Reshaping a minibinder for ribosomal protein L22

Our target was 50S ribosomal protein L22 from Katanobacteria: MNNEVVIKSKYMNAKVSMSKAIDIARFVRGMRVADALNFLHYNKRKASDIIFETLKSAIANASHNYKVESKDLFVQDVLLGPGHTRKWRRFAAKGRTNQLLRRTSNVTVILGVSSPKLEKKEATNE

We started from this 81-residue minibinder: NSDEVDEAAVERVYKRIIKKLNEDDFDGAISMLMKFSDRYSYSNMVELYKKVKKEAEQNPDDVLLKNLLLAIKKLIEEKQQ

This is the structural model for those sequences.
């Protein structure tokens, strides 16, 4: 049986800009999950909170679905894409409504397993 | 051209980064680090890493220093590409 192990989690339509999230994703990519959690915890940016929650979900998926402990996990990738554009209304004087646009981002955290004896990972899939 | 260490610049940014950490401003420390990395060579980043590592060894429970070391290491790895 050649089932591929995909350990990931996604946060849809997060209220963060992609530009602020890219720098955090850059630093976290490649870290062991324990280090990444600590890094994200102490970074005060909104994007850090979103990536933190997404990472926690991915770790839980790994433990629940594959019985892989967090000590054997690392952040293989953090992917960012445009999410849904939200409409935000602000009530102006005399009952008028002004429409504002709020951009969102989709955040995907992909975990790799760093144990020396493992099944094939999706990163080598061509 | 020189890949020489500007020791004065490394010392200045190190002190500023440590000050940001003491102010509980990790995001500010990272911003300073990124600006320094954009302007200075690999050798300067390695020297900065050594200074922060010595501080972290004296404060082994300081998570902010550990996280800073991880960030510096990532930036150094990027310069080698």
């Amino acid at each position: 049986m050649n089932n591929e192990v995909v350990i990931k989690s996604k946060y849809m339509n997060a209220k963060v800009s992609m530009s602020k999230a890219i720098d955090i994703a850059r630093f976290v990519r490649g870290m062991r999950v324990a280090d990444a959690l600590n890094f994200l915890h102490y970074n005060k940016r909104k994007a850090s909170d979103i990536i933190f929650e997404t990472l926690k979900s991915a770790i839980a998926n790994a433990s629940h679905n594959y019985k892989v402990e967090s000590k054997d996990l690392f952040v293989q990738d953090v992917l960012l894409g445009p999410g849904h554009t939200r409409k935000w209304r602000r009530f102006a004087a005399k009952g008028r409504t002004n429409q504002l646009l709020r951009r969102t981002s989709n955040v995907t955290v992909i975990l790799g397993v760093s144990s020396p004896k493992l099944e094939k990972k999706e990163a080598t899939n061509e | 051209n020189s890949d020489e260490v500007d020791e004065a610049a490394v010392e200045r940014v190190y002190k500023r980064i440590i000050k940001k950490l003491n102010e509980d401003d990790f995001d500010g420390a990272i911003s300073m680090l990124m600006k320094f990395s954009d302007r200075y060579s690999y050798s300067n980043m390695v020297e900065l890493y050594k200074k922060v590592k010595k501080e972290a060894e004296q404060n082994p429970d300081d998570v902010l220093l550990k996280n800073l070391l991880l960030a510096i290491k990532k930036l150094i790895e990027e310069k080698q590409q």

Let's look at the site. The target's helices presented three aromatic residues, Phe27, Phe39 and Tyr42, along with Asp23, Arg26, Asp35 and Asn38. Its loops added Arg29, Met31, Asn43, Lys44 and Arg45. The binder met this surface with Phe26, Asp27, Ile30 and Met34 on helix 2, and with a face of helix 4 running from Val63 to Glu78.

Every structure here was modeled, and every effect on binding is an estimate that no experiment has tested. Each round mutated the best design so far, which I'll call the parent sequence.

Round 1. In the presence of Met34→Asn/Lys66→Glu/Asn67→Ile, predicted binding appeared diminished. In the parent sequence, Met34 lay against target Asp23 and Phe27, Lys66 formed a salt bridge with target Asp35, and Asn67 hydrogen-bonded to the backbone of target Asn38. The variant could not be placed reliably. Glutamate may have repelled Asp35, and polar asparagine may have covered Phe27 poorly.

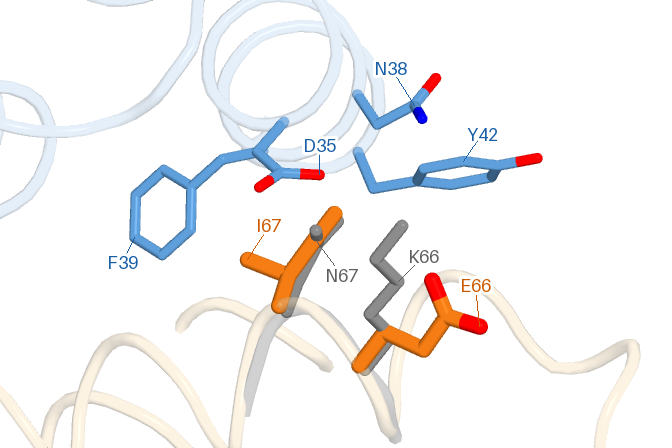
Asn67→Ile/Lys66→Glu overlaid on the earlier pose near target Asp35, Asn38, Phe39 and Tyr42, with old side chains gray, new ones orange and target residues blue. The close-ups each come from a single predicted structure, whose polar contacts are dashed; a bond that most other predictions lack is treated as absent in the text.

Round 2. Asp27→Tyr/Leu70→Tyr/Lys74→Glu was predicted to make a looser binder than the parent sequence. Asp27 had paired with target Arg45, Leu70 had rested on target Met31 and Asp35, and Lys74 had lain along target Phe27 while hydrogen-bonding to the Arg29 backbone. No dependable pose emerged. The tyrosines may have been too bulky, and glutamate could not replace lysine as a hydrogen-bond donor.

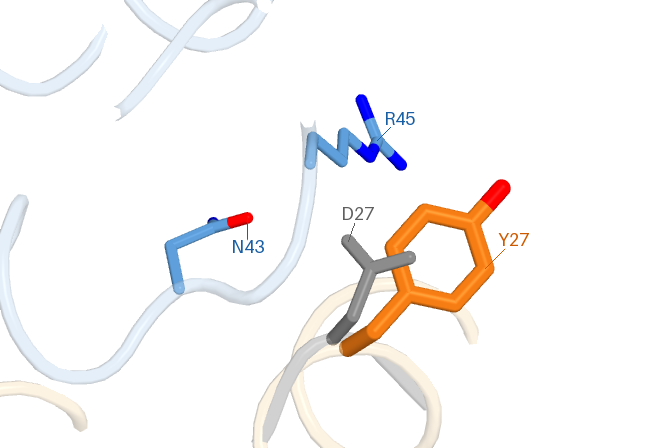
Asp27→Tyr overlaid on the earlier pose, beside target Asn43 and Arg45.

Round 3. Following Asn67→Tyr/Leu75→Met, the target was expected to be bound about as well as by the parent sequence. Tyr67 kept asparagine's contacts with target Asn38 and Phe39, hydrogen-bonded to Asn38, and also reached Asp35 and Tyr42. Met75 covered target Phe27 as leucine had. Touching more of the target brought no clear gain, and the parent sequence stayed.

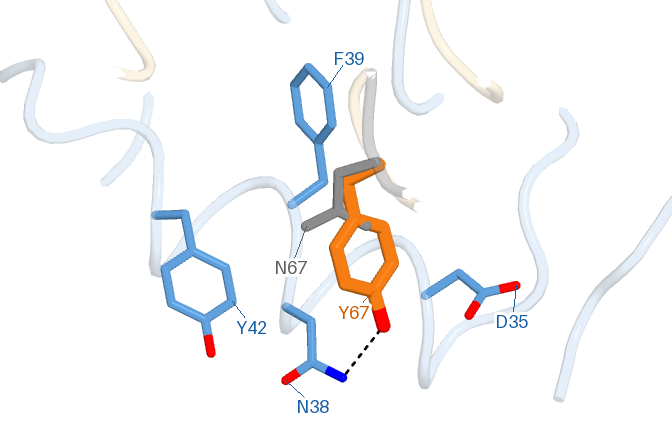
Asn67→Tyr among target Asp35, Asn38, Phe39 and Tyr42, with the old binder overlaid on the new pose.

Round 4. Carrying Ser31→Trp/Glu78→Arg, the binder was predicted to bind the target less readily. Ser31, on helix 2, had only grazed target Arg45, whereas Glu78 had formed a salt bridge with target Arg26. The variant's placement was uncertain. Setting arginine opposite arginine plausibly turned attraction into repulsion, though the large tryptophan could also have interfered.

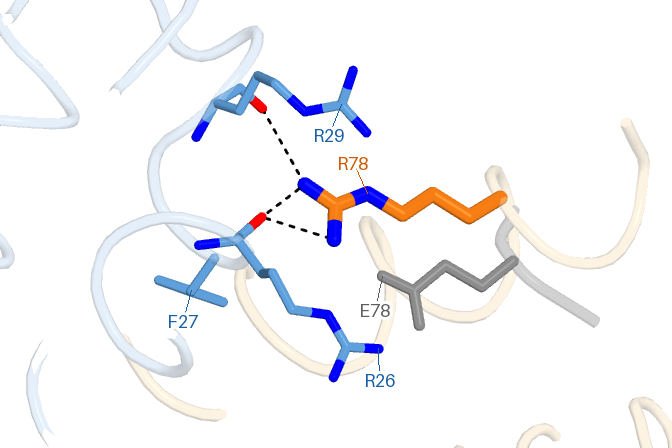
Glu78→Arg with target Arg26, Phe27 and Arg29.

Round 5. With Val63→Asn/Leu70→Ile/Ala71→Lys present, modeled binding appeared weaker. Along helix 4, Val63 had touched target Tyr42, Leu70 target Met31 and Asp35, and Ala71 target Phe27. We had no trustworthy new pose, but a long, charged lysine seemed ill suited to a spot where a methyl group had met an aromatic ring. Asparagine also made the contact at 63 more polar.

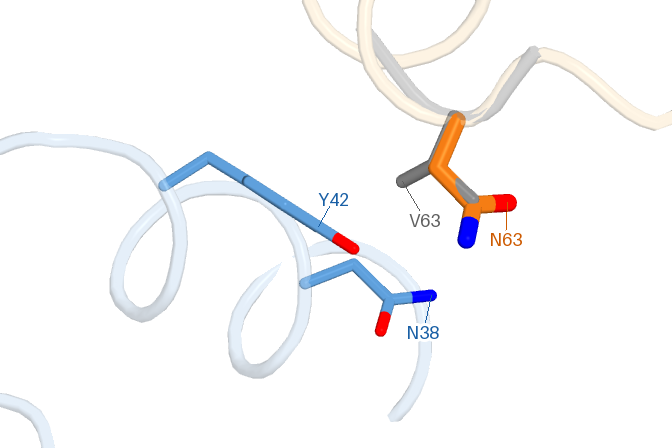
Val63→Asn overlaid on the earlier pose, near target Asn38 and Tyr42.

Round 6. Asp27→Ser/Glu55→His made what was predicted to be a tighter binder. Ser27 gave up aspartate's salt bridge with target Arg45 but stayed against that residue, and it hydrogen-bonded to target Asn43 and the Lys44 backbone. Binder Asn67 lost its hydrogen bond to the target backbone. Position 55, on helix 3, made no steady target contact before or after, so a small hydroxyl fitting the loop seemed the likelier cause, although it was never tested alone. This variant became the parent sequence.

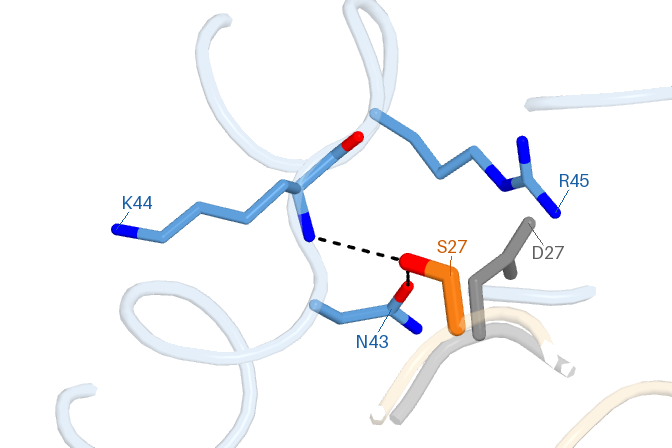
Asp27→Ser with target Asn43, Lys44 and Arg45.

Round 7. After Val63→Glu/Leu70→Arg, the target was expected to be bound far worse than by the new parent sequence. There, Val63 sat against target Asn38 and Tyr42, and Leu70 against target Asp35. You might imagine arginine pairing with that aspartate, but no convincing complex formed. Both new charges may have been costly to shield from water.

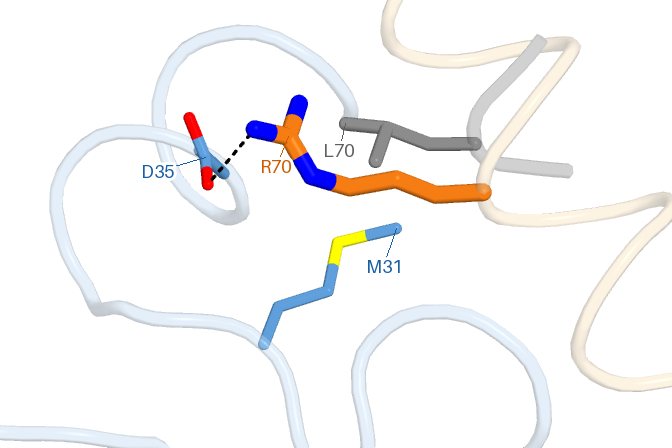
Leu70→Arg with target Met31 and Asp35.

Round 8. Given Ser27→Pro/Lys66→Leu/Leu75→Phe, the binder was computed to bind far less readily. Proline removed the hydroxyl that had faced target Asn43 and Lys44, leucine removed the charge paired with target Asp35, and phenylalanine enlarged a side chain that had touched target Phe27. Without a reliable pose, we could not tell which mattered most.

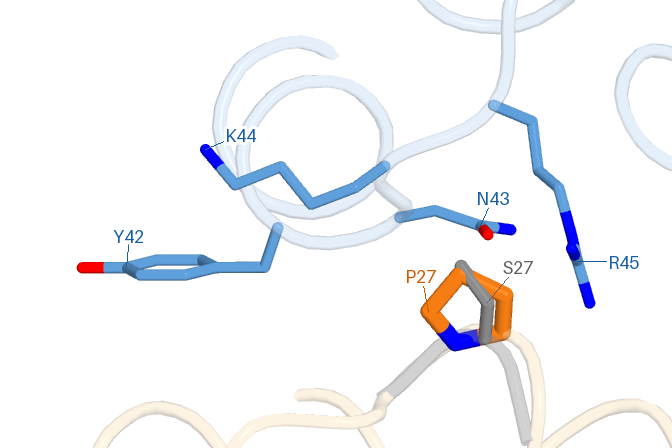
Ser27→Pro overlaid on the earlier pose, beside target Tyr42, Asn43, Lys44 and Arg45.

Round 9. In the presence of Met34→Phe/Glu78→Leu, computed binding appeared reduced. Phe34 met target Asp23 and Phe27 as methionine had, but Leu78 lost both the salt bridge and the packing with target Arg26. Elsewhere, binder Ile30 left target Phe27, binder Val63 left target Asn38, and binder Lys66 lost its bridge to target Asp35. The missing charge pairs probably hurt, and the new ring may have nudged its neighbors.

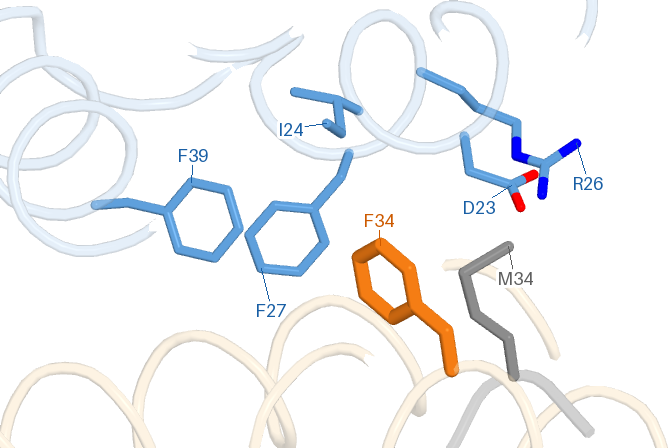
Met34→Phe with target Asp23, Arg26, Phe27 and Phe39.

Round 10. Met34→Tyr/Ala71→Leu/Lys74→Leu gave a looser binder, by prediction, and the pose was different. Position 34 left target Asp23 and Phe27 for Met31, Arg32 and Asp35, hydrogen-bonding to the last two. Position 71 moved from target Phe27 to Met31, and position 74 traded the target's Arg29 backbone for Asn38, Phe39 and Tyr42. Extra bulk around Phe27 may have forced this rearrangement.

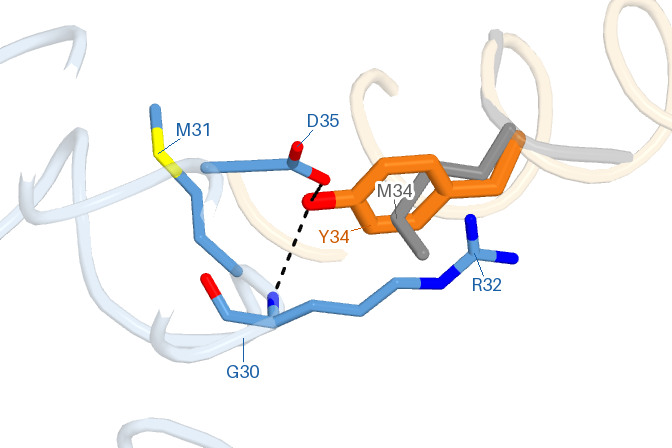
Met34→Tyr near target Met31, Arg32 and Asp35, with the old binder overlaid on the new pose.

Round 11. Following Met34→Ala/Glu78→Asn, the target was predicted to be bound worse than by the parent sequence. Ala34 still touched target Phe27 but no longer reached Asp23, and the shorter, neutral Asn78 merely brushed target Arg26. Binder Asn67 also came away from target Asn38. Again the result suggested a role for the Glu78 salt bridge, though lost packing at 34 could have contributed.

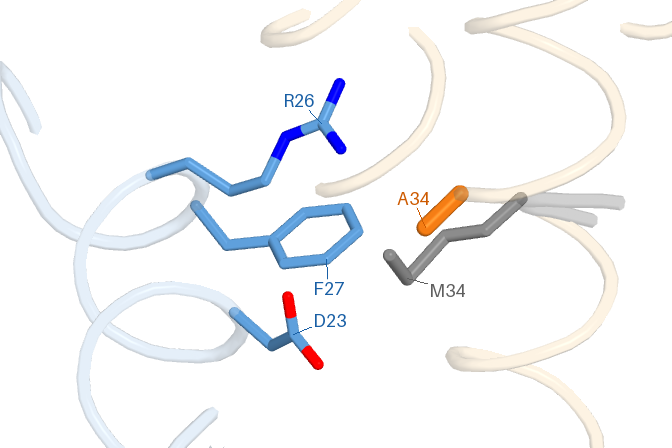
Met34→Ala with target Asp23, Arg26 and Phe27.

Round 12. With Ile30→Val/Leu64→Ile/Ala71→Gly, the binder was expected to engage the target less readily. Val30 kept target Phe27 and Phe39 and added Asp23, and Ile64 stayed on target Tyr42, but Gly71 hardly reached target Phe27. The pose shifted. On helix 2, Ser31, Leu33 and Met34 gained contacts, while binder Phe26, Lys66 and Leu75 lost theirs with target Phe39, Asp35 and Phe27, respectively. Trimming central side chains may have let the binder settle into a poorer fit.

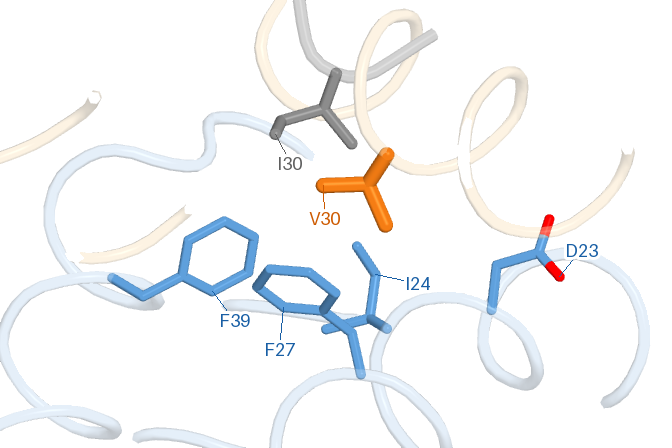
Ile30→Val with target Asp23, Ile24, Phe27 and Phe39.

Round 13. In the presence of Ser37→Glu/Lys66→Arg/Asn67→Leu, predicted binding appeared greatly enhanced. On helix 2, where serine had made no steady contact, Glu37 formed a salt bridge with target Arg26. Leu67 kept target Asn38 and Phe39 and added Tyr42, while Arg66 lost lysine's bridge and only skimmed target Asp35 and Asn38. Binder Val63 left target Tyr42, and binder Ser27 now rested against target Asn43 without the hydrogen bond. The new charge pair and a nonpolar side chain among the aromatics plausibly outweighed those losses, but neither was isolated. All three mutations passed into the parent sequence.

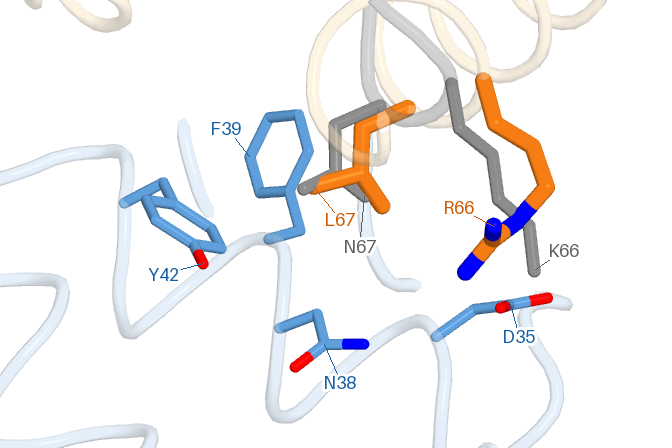
Asn67→Leu/Lys66→Arg with target Asp35, Asn38, Phe39 and Tyr42.

Round 14. Leu67→Gln/Leu70→His was modeled as a far looser binder than this parent sequence. Gln67 held on to target Asn38 but lost Phe39 and Tyr42, and His70 scarcely reached target Met31 and Asp35, which leucine had covered. Binder Val63 regained target Tyr42, while binder Ser27 slipped off target Asn43. Polar side chains were apparently poor substitutes for this pair of leucines.

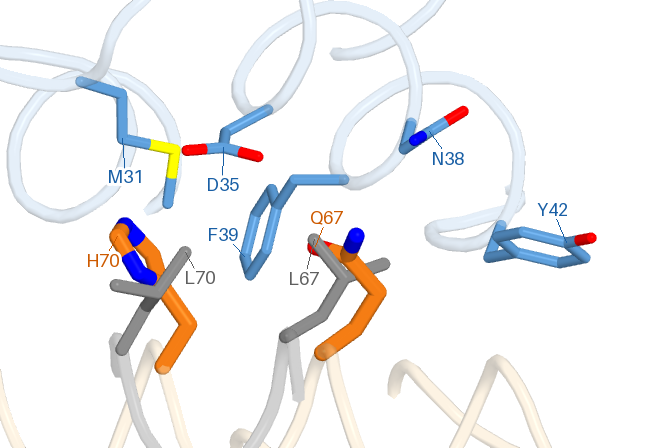
Leu67→Gln/Leu70→His with target Met31, Asp35, Asn38, Phe39 and Tyr42.

Round 15. After Phe26→Val/Ser27→Leu, the target was expected to be bound much worse than by the parent sequence. Binder Phe26 had spanned target Phe39, Tyr42 and Asn43, with binder Ser27 tucked against Asn43. The variant found no credible pose. Valine was probably too short to replace the ring, and leucine may have crowded the loop.

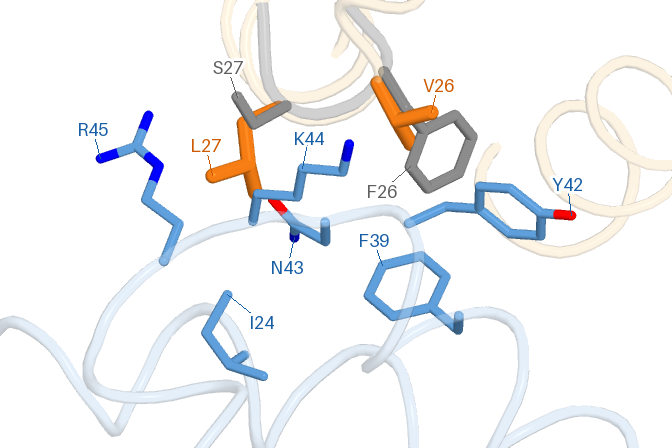
Phe26→Val/Ser27→Leu overlaid on the earlier pose, near target Phe39, Tyr42, Asn43 and Arg45.

Round 16. Carrying Met34→Leu/Leu64→Gln, the binder was predicted to bind about as before. Leu34 preserved the contacts with target Asp23 and Phe27, and Gln64 still lay against target Tyr42. Leucine seemed a fair match for methionine in size and character, and position 64 seemed to tolerate a polar tip. The parent sequence stayed.

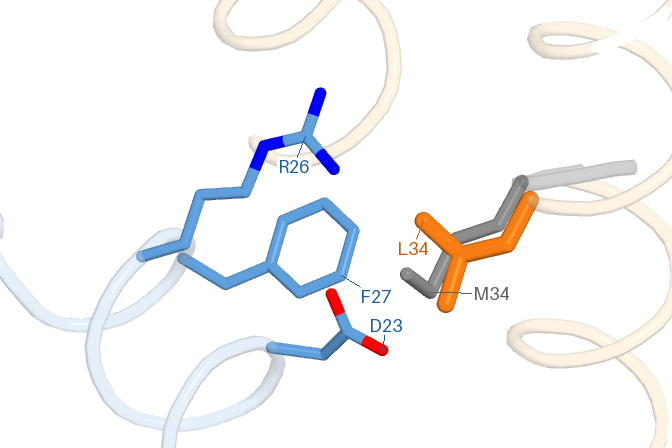
Met34→Leu with target Asp23, Arg26 and Phe27.

So the best design came from round 13. It carried Asp27→Ser/Ser37→Glu/Glu55→His/Lys66→Arg/Asn67→Leu, had a confidently modeled interface, and was predicted to bind far better than the start.

Here is its sequence: NSDEVDEAAVERVYKRIIKKLNEDDFSGAISMLMKFEDRYSYSNMVELYKKVKKHAEQNPDDVLLRLLLLAIKKLIEEKQQ

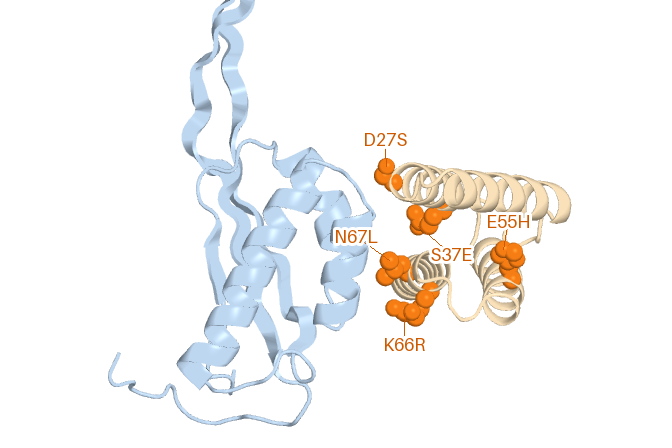
The whole final complex, with the target pale blue, the binder pale orange and side chains that differ from the start as orange spheres.

What, then, did this target want? The predictions favored close nonpolar cover for its aromatic residues. Binder Phe26 and Leu67 lay on target Phe39 and Tyr42, binder Ile30 spanned target Phe27 and Phe39, and binder Met34, Ala71 and Leu75 surrounded target Phe27. Binder Leu70 covered target Met31 and Asp35. There was some latitude, with leucine tolerated at 34, glutamine at 64 and methionine at 75.

Around that core, the predictions favored glutamates at binder positions 37 and 78 facing target Arg26, a small serine at 27 beside target Asn43, and a hydrogen-bond donor at 74 for the target's Arg29 backbone. The original salt bridges to target Arg45 and Asp35 appeared dispensable.

They disfavored designs that shrank binder Phe26, put bulk or proline at 27, replaced Ala71 or Leu70, or removed the negative charge at 78. Because mutations always came in groups, each preference remains an inference. Together they pointed to a snug hydrophobic center, a small polar residue at the loop, and negative charge beside target Arg26.